How does a protein grip a surface made largely of small side chains and exposed backbone, with a few tyrosines and acidic groups among them? That is the problem posed by this site on a DUF952 domain-containing protein from Cyanophyceae, and the binder is a nanobody. Every structure here is predicted and every outcome inferred from those models; nothing is measured.

Target: MLFHIVESTNWAAAKERGMYEPDSLAAEGFIHLSKEQQVSGTVERFYKGRSDLVILEIDPKLLQASLCYDQVPGHGVFPHLYGPLNLEAVVRVWTIDSFFDSLNQHK

Starting nanobody: QVQLVESGGGLVQAGGSLRLSCTASGRTSGILVMAWFRQAPGKERDRVSAIYVAVGSPWYHDSVKGRFTISRDNAKNTVYLQMNSLKPEDTAVYYCAATVKSESSYTQPELYWGQGTQVTVSS

Folding the sequences together gives this model.
């Protein structure tokens, strides 16, 4: 499974539109995704202390756009989605806390 | 390697239309995104439109939405930009660009550029 961190208001707007197209897709040409083990580092780097976020759980087999694993200098290999995220690929939505609680239960 | 060749630029009066073409050759199976950029003198190069190849979805900058249409002919490895209702502020060099998956595993995709084609819109 892959993951994406997003503001809860932006996710609500995407559900209204029927497709997720964040500003970063236009600006960078892709949507940044995370492997499970990368979510902690991404939250710490960019979203520390935020309470207005959700984590999308994504089945990569259901993605319509091209998925590539790209080197991010200084941070390793990350999944990048080259196009809009089709909502059928989102199989679960987590709060930040519920996501990390789930990881701790599997230690 | 991917090579991009643009055509279709020229001089047109305001309100007129032009159709740009960009033909890709070389390692075209690795193309992820094809896009049009434009650069006016003294300005940065700005993305105007793009097409996400796997899904065929277009994207448009707000300044051209409703006036410009991007399309792709997969058999010819060609994208088109149909530009209608042209304005003097659309005057720029238009560049085709392609984002191409690297042959090396886990390397970042490479961005390839055409040579550009001049579009001039007179009042």
């Amino acid at each position: 499974m892959l993951f994406h961190i997003v503001e809860s208001t932006n996710w609500a707007a995407a559900k209204e539109r029927g497709m997720y197209e964040p500003d970063s897709l236009a600006a960078e040409g892709f949507i940044h995704l995370s492997k499970e083990q990368q979510v902690s580092g991404t939250v710490e780097r960019f979203y520390k202390g935020r309470s207005d976020l959700v984590i999308l759980e994504i089945d990569p087999k259901l993605l319509q756009a091209s998925l590539c694993y790209d080197q991010v200098p200084g941070h390793g290999v990350f999944p990048h989605l080259y196009g809009p995220l089709n909502l059928e690929a989102v199989v679960r939505v987590w709060t930040i806390d519920s996501f990390f609680d789930s990881l701790n239960q599997h230690k | 390697q991917v090579q991009l060749v643009e055509s279709g630029g020229g001089l047109v009066q305001a309100g007129g239309s032009l159709r740009l073409s960009c033909t890709a050759s070389g390692r075209t199976s690795g193309i992820l995104v094809m896009a049009w950029f434009r650069q006016a003198p003294g300005k940065e190069r700005d993305r105007v439109s793009a097409i996400y190849v796997a899904v065929g979805s277009p994207w448009y900058h707000d300044s051209v939405k409703g006036r410009f249409t991007i399309s792709r002919d997969n058999a010819k490895n060609t994208v088109y930009l149909q530009m209608n209702s042209l304005k003097p502020e659309d005057t720029a060099v238009y560049y085709c660009a392609a984002t191409v998956k690297s042959e090396s595993s886990y390397t970042q995709p490479e961005l390839y550029w055409g040579q550009g084609t001049q579009v001039t819109v007179s009042s």

Numbering runs sequentially along each chain, not by an antibody scheme. Mutated residues are the binder's, and the residues they touch are the target's. Each round modifies the current lead, initially the starting nanobody, and is judged against it.

Round 1. What follows from glycine in place of Ser57, which grazes Pro84, and serine in place of Thr107, which grazes Asp70 and Gln71?

Prediction: The modelled interface deteriorates. Gly57 has no lasting contact and Ser107 only brushes Asp70, so the lost light contacts may matter.

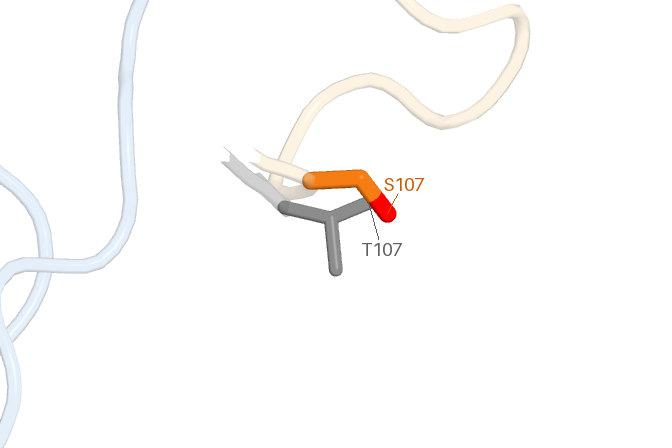
Serine in place of Thr107, with the old side chain gray and the new orange; target residues, blue elsewhere, are too distant to appear. These views use one predicted model apiece and draw its polar contacts as dashes; some don't hold up in repeat predictions, and the text doesn't count them.

Round 2. In CDR3, Thr99 brushes Tyr82, while Tyr106 lies against Tyr69 and Val77 and shares a backbone hydrogen bond with Gln71. What about isoleucine in place of Thr99 and valine in place of Tyr106?

Prediction: The modelled interface improves, and this becomes the current lead. Ile99 settles against Tyr82, Val106 keeps only faint contacts, and the binder's framework Arg47 gains packing with Ala26 and a hydrogen bond to Ala27's backbone. A greasier partner for Tyr82 plausibly helps, though neither mutation is tested alone.

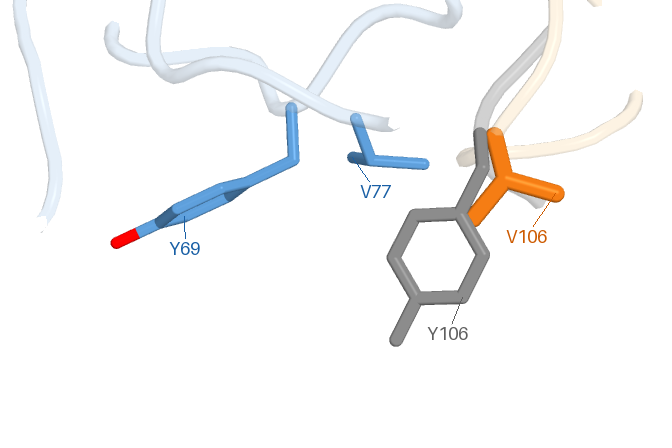
Valine in place of Tyr106, beside target Tyr69 and Val77.

Round 3. Val55 contacts Gln64 and Ala65, Lys101 contacts Cys68, and Pro109 contacts Asp70 and Tyr82. What happens with tryptophan in place of Val55, tyrosine in place of Lys101 and arginine in place of Pro109?

Prediction: The modelled interface deteriorates sharply, and the nanobody cannot be placed reliably. The larger side chains may crowd the site.

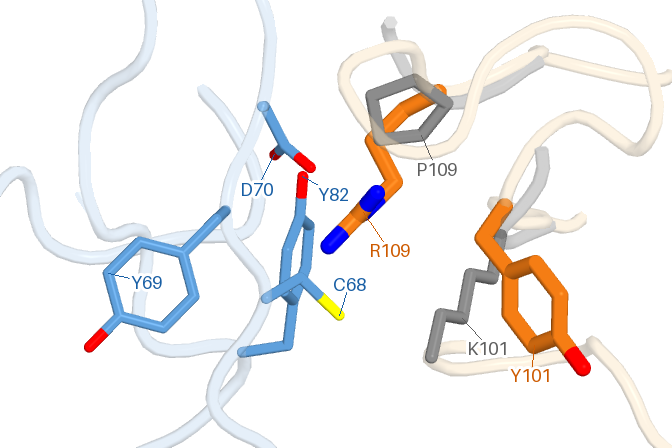
Arginine in place of Pro109 and tyrosine in place of Lys101, overlaid on the earlier pose near target Cys68 and Asp70.

Round 4. Tyr52, in CDR2, rests on Leu25, Gly83 and Pro84; Val106 skims Tyr69, Gln71 and Val77. How do phenylalanine in place of Tyr52 and arginine in place of Val106 fare?

Prediction: The modelled interface deteriorates. Phe52 adds Gly29 and Tyr82, and Arg106 recovers the original tyrosine's contacts. However, the arginine sits near target Lys35, and repulsion may outweigh those gains.

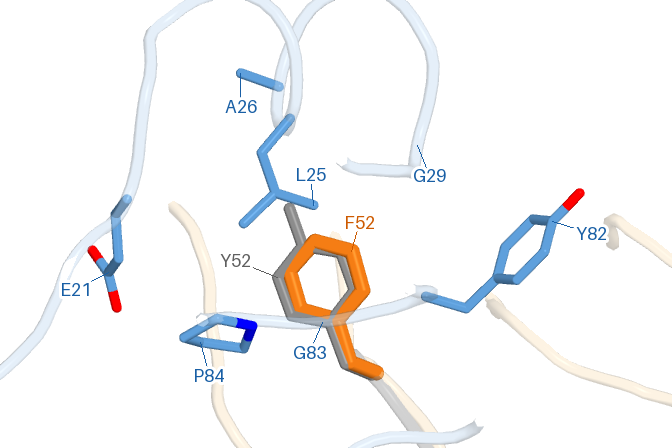
Phenylalanine in place of Tyr52, among target Leu25, Gly29 and Tyr82.

Round 5. What comes of isoleucine in place of the loosely engaged Val106, with valine in place of Pro109, which leans on Asp70 and Tyr82?

Prediction: This pair makes the modelled interface deteriorate. Both new residues touch only lightly, although binder Thr107 gains a backbone hydrogen bond with Gln71. Proline's rigid ring may hold the loop in a useful shape.

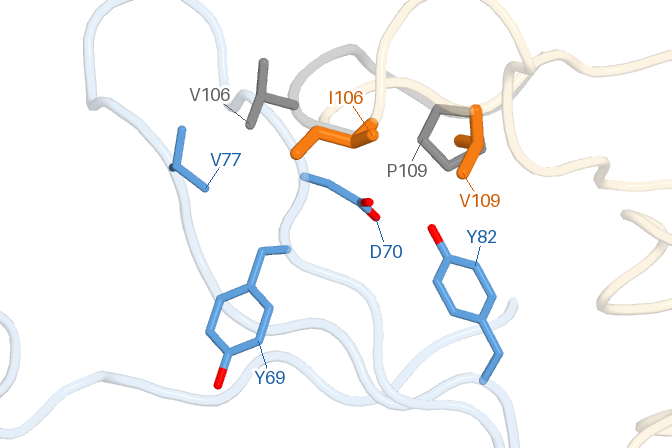
Valine in place of Pro109 and isoleucine in place of Val106, near target Tyr69, Asp70 and Tyr82.

Round 6. Trp59 covers Ala26, and Pro109 meets Asp70 and Tyr82. What about isoleucine in place of Trp59 and arginine in place of Pro109?

Prediction: The modelled interface deteriorates. Ile59 retains Ala26 and Arg109 forms a salt bridge with Asp70, but binder Val33, Tyr52 and Ala54 lose packing with Tyr82, Pro84 and Ala65, respectively. The charge pair and new hydrogen bonds elsewhere apparently fail to compensate.

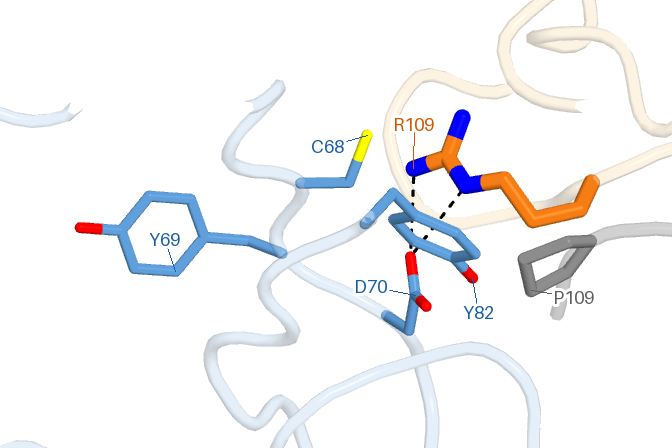
Arginine in place of Pro109, near target Cys68, Asp70 and Tyr82.

Round 7. Ala54 sits against Ala65 and Ser66, Ser57 grazes Pro84, and Val106 skims Tyr69, Gln71 and Val77. What follows from asparagine in place of both Ala54 and Ser57, plus tyrosine in place of Val106?

Prediction: The modelled interface deteriorates severely, leaving no dependable arrangement. The starting design accommodates Tyr106, so suspicion falls on the asparagines, which may need more room than is available.

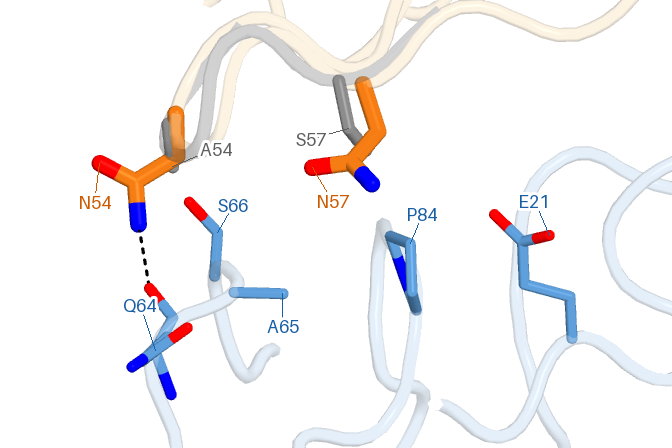
Asparagine in place of Ala54 and Ser57, near target Ala65, Ser66 and Pro84.

Round 8. Tyr52 contacts Leu25, Gly83 and Pro84; Gln108 contacts Pro73; Pro109 contacts Asp70 and Tyr82. How do valine in place of Tyr52, alanine in place of Gln108 and tyrosine in place of Pro109 fare?

Prediction: A steep deterioration leaves the modelled interface undefined. Disturbing packing in CDR2 and CDR3 together probably removes too much support.

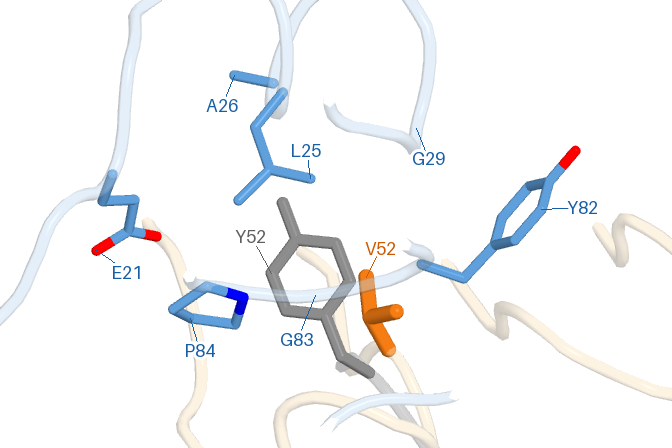
Valine in place of Tyr52, overlaid on the earlier pose near target Leu25, Gly83 and Pro84.

Round 9. What happens with tryptophan in place of Tyr52, on that same Leu25 patch, and glycine in place of Ser102, which has no steady partner?

Prediction: The modelled interface improves, and both mutations join the current lead. Trp52 spans Leu25, Gly29, Tyr82 and Gly83 and hydrogen-bonds to Gly29's backbone. Its broad ring and NH donor likely suit this patch, even as binder Val33, Ala54 and Ile99 lose packing. Gly102 may also contribute.

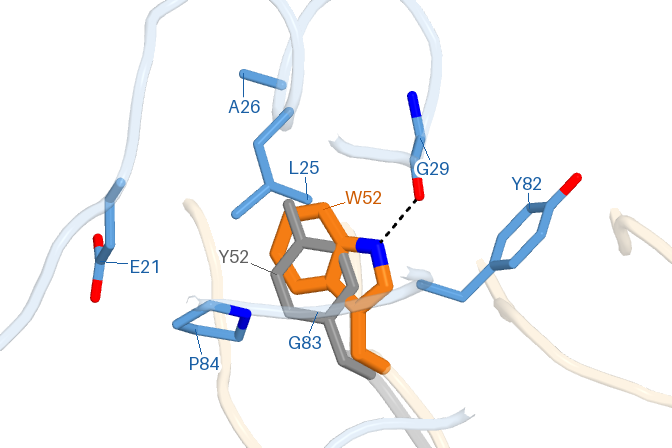
Tryptophan in place of Tyr52, among target Leu25, Gly29, Tyr82 and Gly83.

Round 10. Leu32, in CDR1, meets Cys68 and Tyr82; Val55 meets Gln64 and Ala65; Pro109 meets Asp70. What about phenylalanine in place of both Leu32 and Pro109, with threonine in place of Val55?

Prediction: The modelled interface deteriorates greatly, with no trustworthy placement. The rings may be too bulky for these positions.

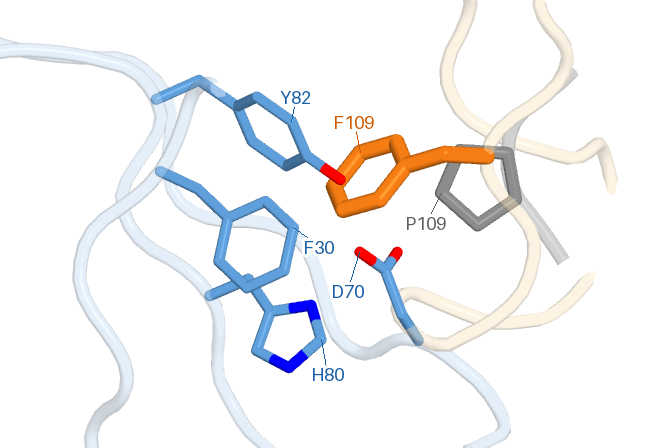
Phenylalanine in place of Pro109, overlaid on the earlier pose near target Asp70, His80 and Tyr82.

Round 11. Val106 brushes Gln71, and Gln108 lies against Gln71 and Pro73. What comes of leucine in place of Val106 and arginine in place of Gln108?

Prediction: Here the modelled interface deteriorates. Leu106 only grazes Gln71 and Val77, and Arg108 keeps glutamine's partners. Binder Trp52 loses packing with Gly29, a possible cause that the local contacts do not explain.

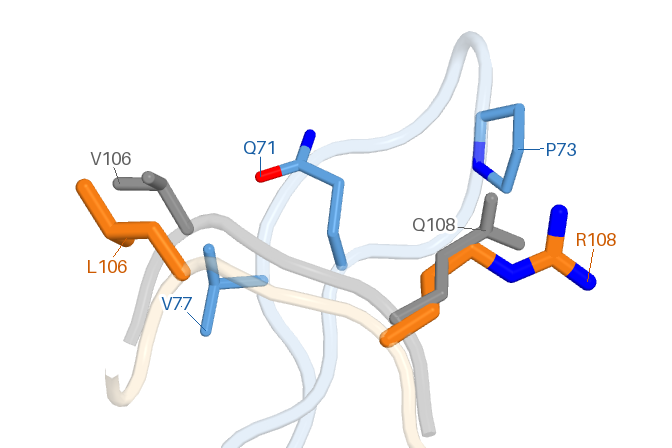
Arginine in place of Gln108 and leucine in place of Val106, near target Gln71, Pro73 and Val77.

Round 12. Leu32 rests on Cys68 and Tyr82; Ile99 skims Glu28, Gly29 and Tyr82; Ser105 skims Tyr69 and Val77. What follows from phenylalanine in place of Leu32, aspartate in place of Ile99 and arginine in place of Ser105?

Prediction: The modelled interface deteriorates drastically, and its geometry becomes uncertain. Aspartate may be repelled by target Glu28, and Phe32 is again suspect.

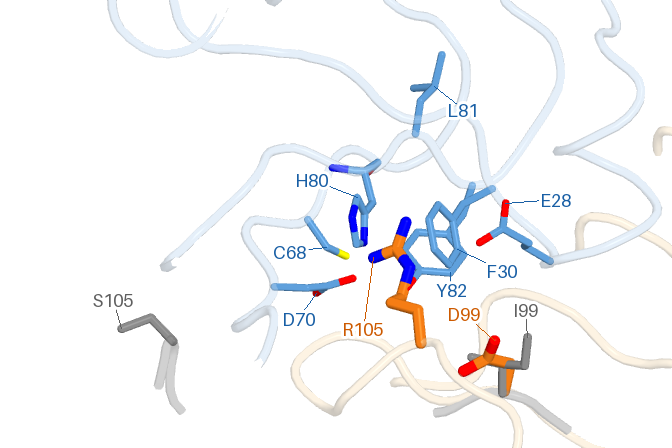
Arginine in place of Ser105 and aspartate in place of Ile99, overlaid on the earlier pose near target Glu28, Asp70 and Tyr82.

Round 13. With those same contacts at stake, how do glutamate in place of Leu32 and proline in place of Ser105 fare?

Prediction: The modelled interface deteriorates so far that no clear complex emerges. Burying a charge against Cys68 and Tyr82 is probably costly, and proline may distort CDR3.

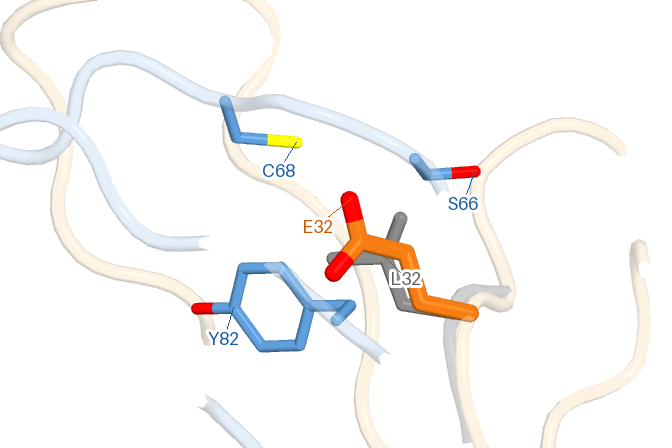
Glutamate in place of Leu32, overlaid on the earlier pose near target Ser66, Cys68 and Tyr82.

Round 14. Trp52 covers the Leu25 patch and bonds to Gly29, while Lys101 touches Cys68. What about leucine in place of Trp52 and arginine in place of Lys101?

Prediction: The modelled interface suffers a large deterioration, with no settled orientation. Leucine lacks both the flat ring and its hydrogen-bond donor, a likely reason.

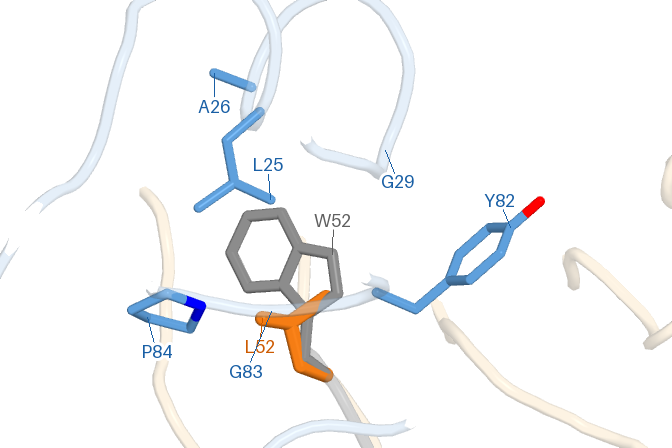
Leucine in place of Trp52, overlaid on the earlier pose near target Leu25, Gly29 and Tyr82.

Round 15. What happens with glutamine in place of Trp52, Gly29's partner, and serine in place of Ala54, which now grazes Gln64 and Ser66?

Prediction: The modelled interface deteriorates heavily, and contacts cannot be assigned. Glutamine can donate a hydrogen bond, hinting that ring surface matters too, though Ser54 may share the blame.

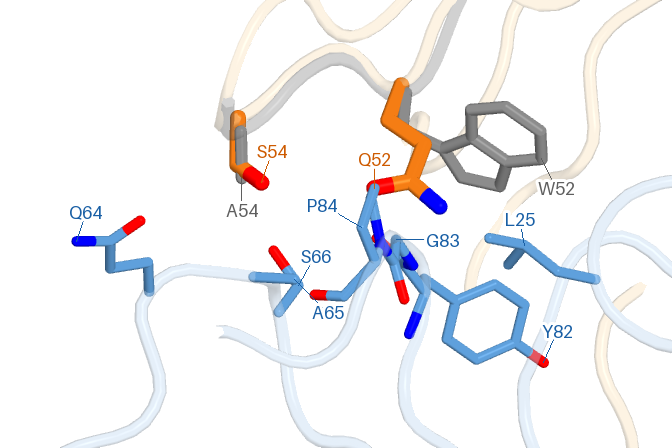
Glutamine in place of Trp52 and serine in place of Ala54, overlaid on the earlier pose near target Leu25, Ser66 and Tyr82.

Round 16. Leu32 contacts Cys68 and Tyr82, and Trp59 contacts Ala26. What comes of tyrosine in place of Leu32 and methionine in place of Trp59?

Prediction: The modelled interface deteriorates sharply, without a credible fit. Like the phenylalanine variants, this suggests that position 32 has little room for a ring.

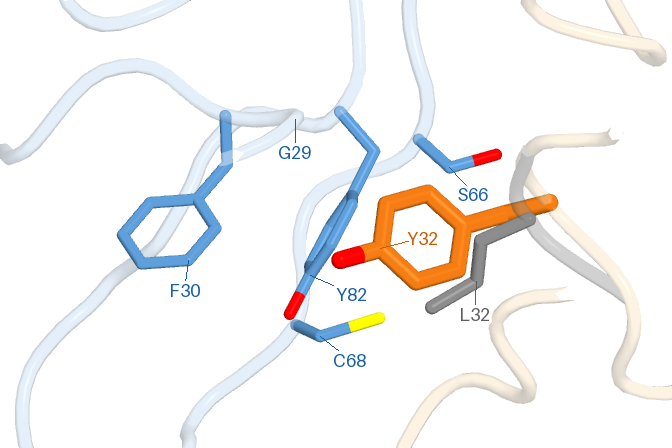
Tyrosine in place of Leu32, overlaid on the earlier pose near target Cys68 and Tyr82.

Round 17. Gly56 and Ser104 lack steady partners, and Val106 brushes Gln71. What follows from asparagine in place of Gly56, phenylalanine in place of Ser104 and serine in place of Val106?

Prediction: The modelled interface improves, and the current lead takes all three mutations. Ser106 forms a backbone-to-backbone hydrogen bond with Tyr69 and nestles against Val77, perhaps because its small size lets the loop approach. Asn56 and Phe104 make no lasting contact but could influence loop shape.

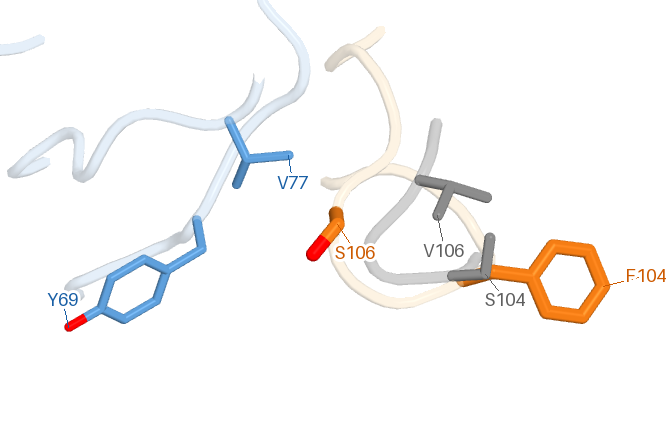
Serine in place of Val106 and phenylalanine in place of Ser104, with target Tyr69 and Val77.

Round 18. Ile99 skims Glu28, Gly29 and Tyr82; Ser106 engages Tyr69 and Val77; Thr107 skims Tyr69 through Gln71. How do valine in place of Ile99, methionine in place of Ser106 and serine in place of Thr107 fare?

Prediction: Together they make the modelled interface deteriorate. Val99 grazes only Tyr82, Ser107 keeps the same light contacts, and Met106 shifts the backbone bond to Gln71, possibly a less favorable alignment.

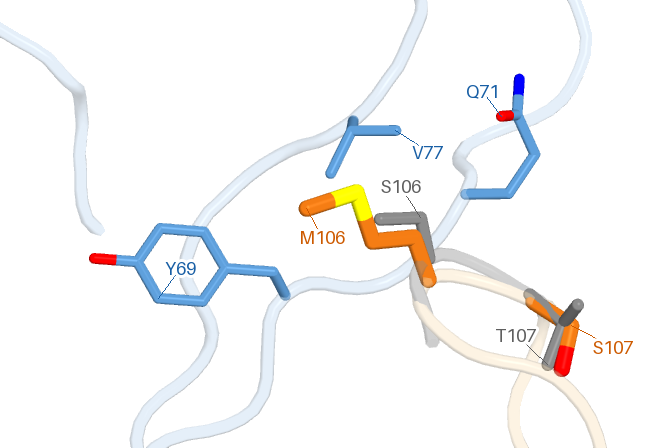
Methionine in place of Ser106 and serine in place of Thr107, near target Tyr69, Gln71 and Val77.

Round 19. Val33 brushes Gly29 and Tyr82, while Trp52 covers the Leu25 patch and bonds to Gly29. What about isoleucine in place of Val33 and tyrosine in place of Trp52?

Prediction: The modelled interface deteriorates greatly. Ile33 presses against Gly29 and Tyr82, while Tyr52 loses Ala26 and hydrogen-bonds to the backbone of Leu25 instead of Gly29. That switch may matter, but the contacts hardly explain so large a drop.

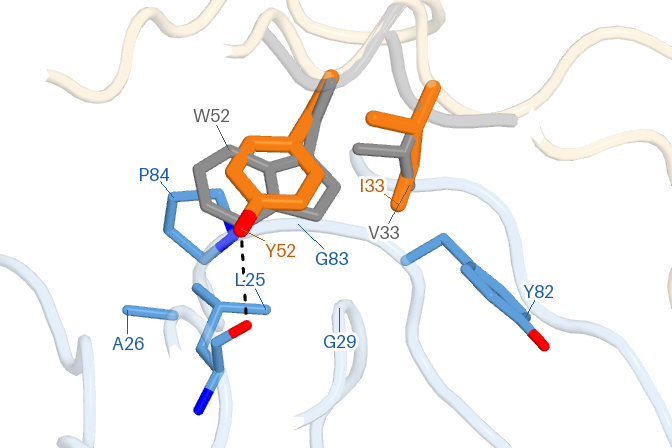
Tyrosine in place of Trp52 and isoleucine in place of Val33, near target Leu25, Gly29 and Tyr82.

The best design overall comes from round 17, and its confidently modelled interface is far better than the starting one. It carries Trp52, Asn56, Ile99, Gly102, Phe104 and Ser106.

Final nanobody: QVQLVESGGGLVQAGGSLRLSCTASGRTSGILVMAWFRQAPGKERDRVSAIWVAVNSPWYHDSVKGRFTISRDNAKNTVYLQMNSLKPEDTAVYYCAAIVKGEFSSTQPELYWGQGTQVTVSS

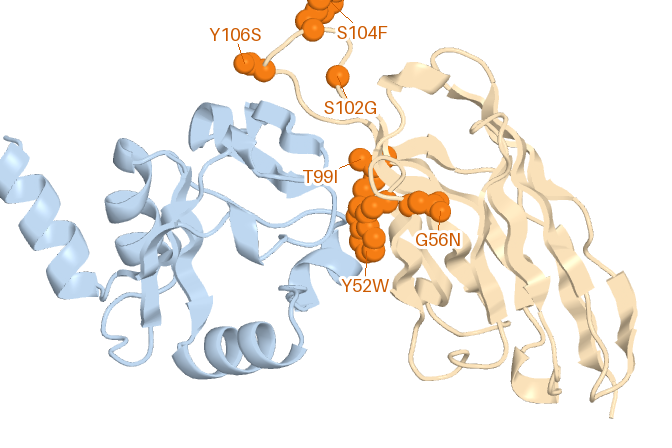
The final complex, with the target pale blue, the binder pale orange and side chains that differ from the start as orange spheres.

For this target, the predictions favor tryptophan at binder position 52, covering Leu25, Ala26, Tyr82 and Gly83 while bonding to Gly29's backbone. They also favor an aliphatic leucine at 32 against Cys68 and Tyr82, a small residue at 106 whose backbone can pair with Tyr69, and proline at 109 beside Asp70. Binder Arg47, Val55, Ser57, Trp59, Lys101 and Gln108 supply the surrounding packing.

Because the mutations come in groups, each preference is an inference. On that basis, the predictions favor avoiding smaller side chains at 52, rings or negative charge at 32, an acid at 99 near target Glu28, arginine at 106 near target Lys35, and replacement of Pro109, even for a salt bridge.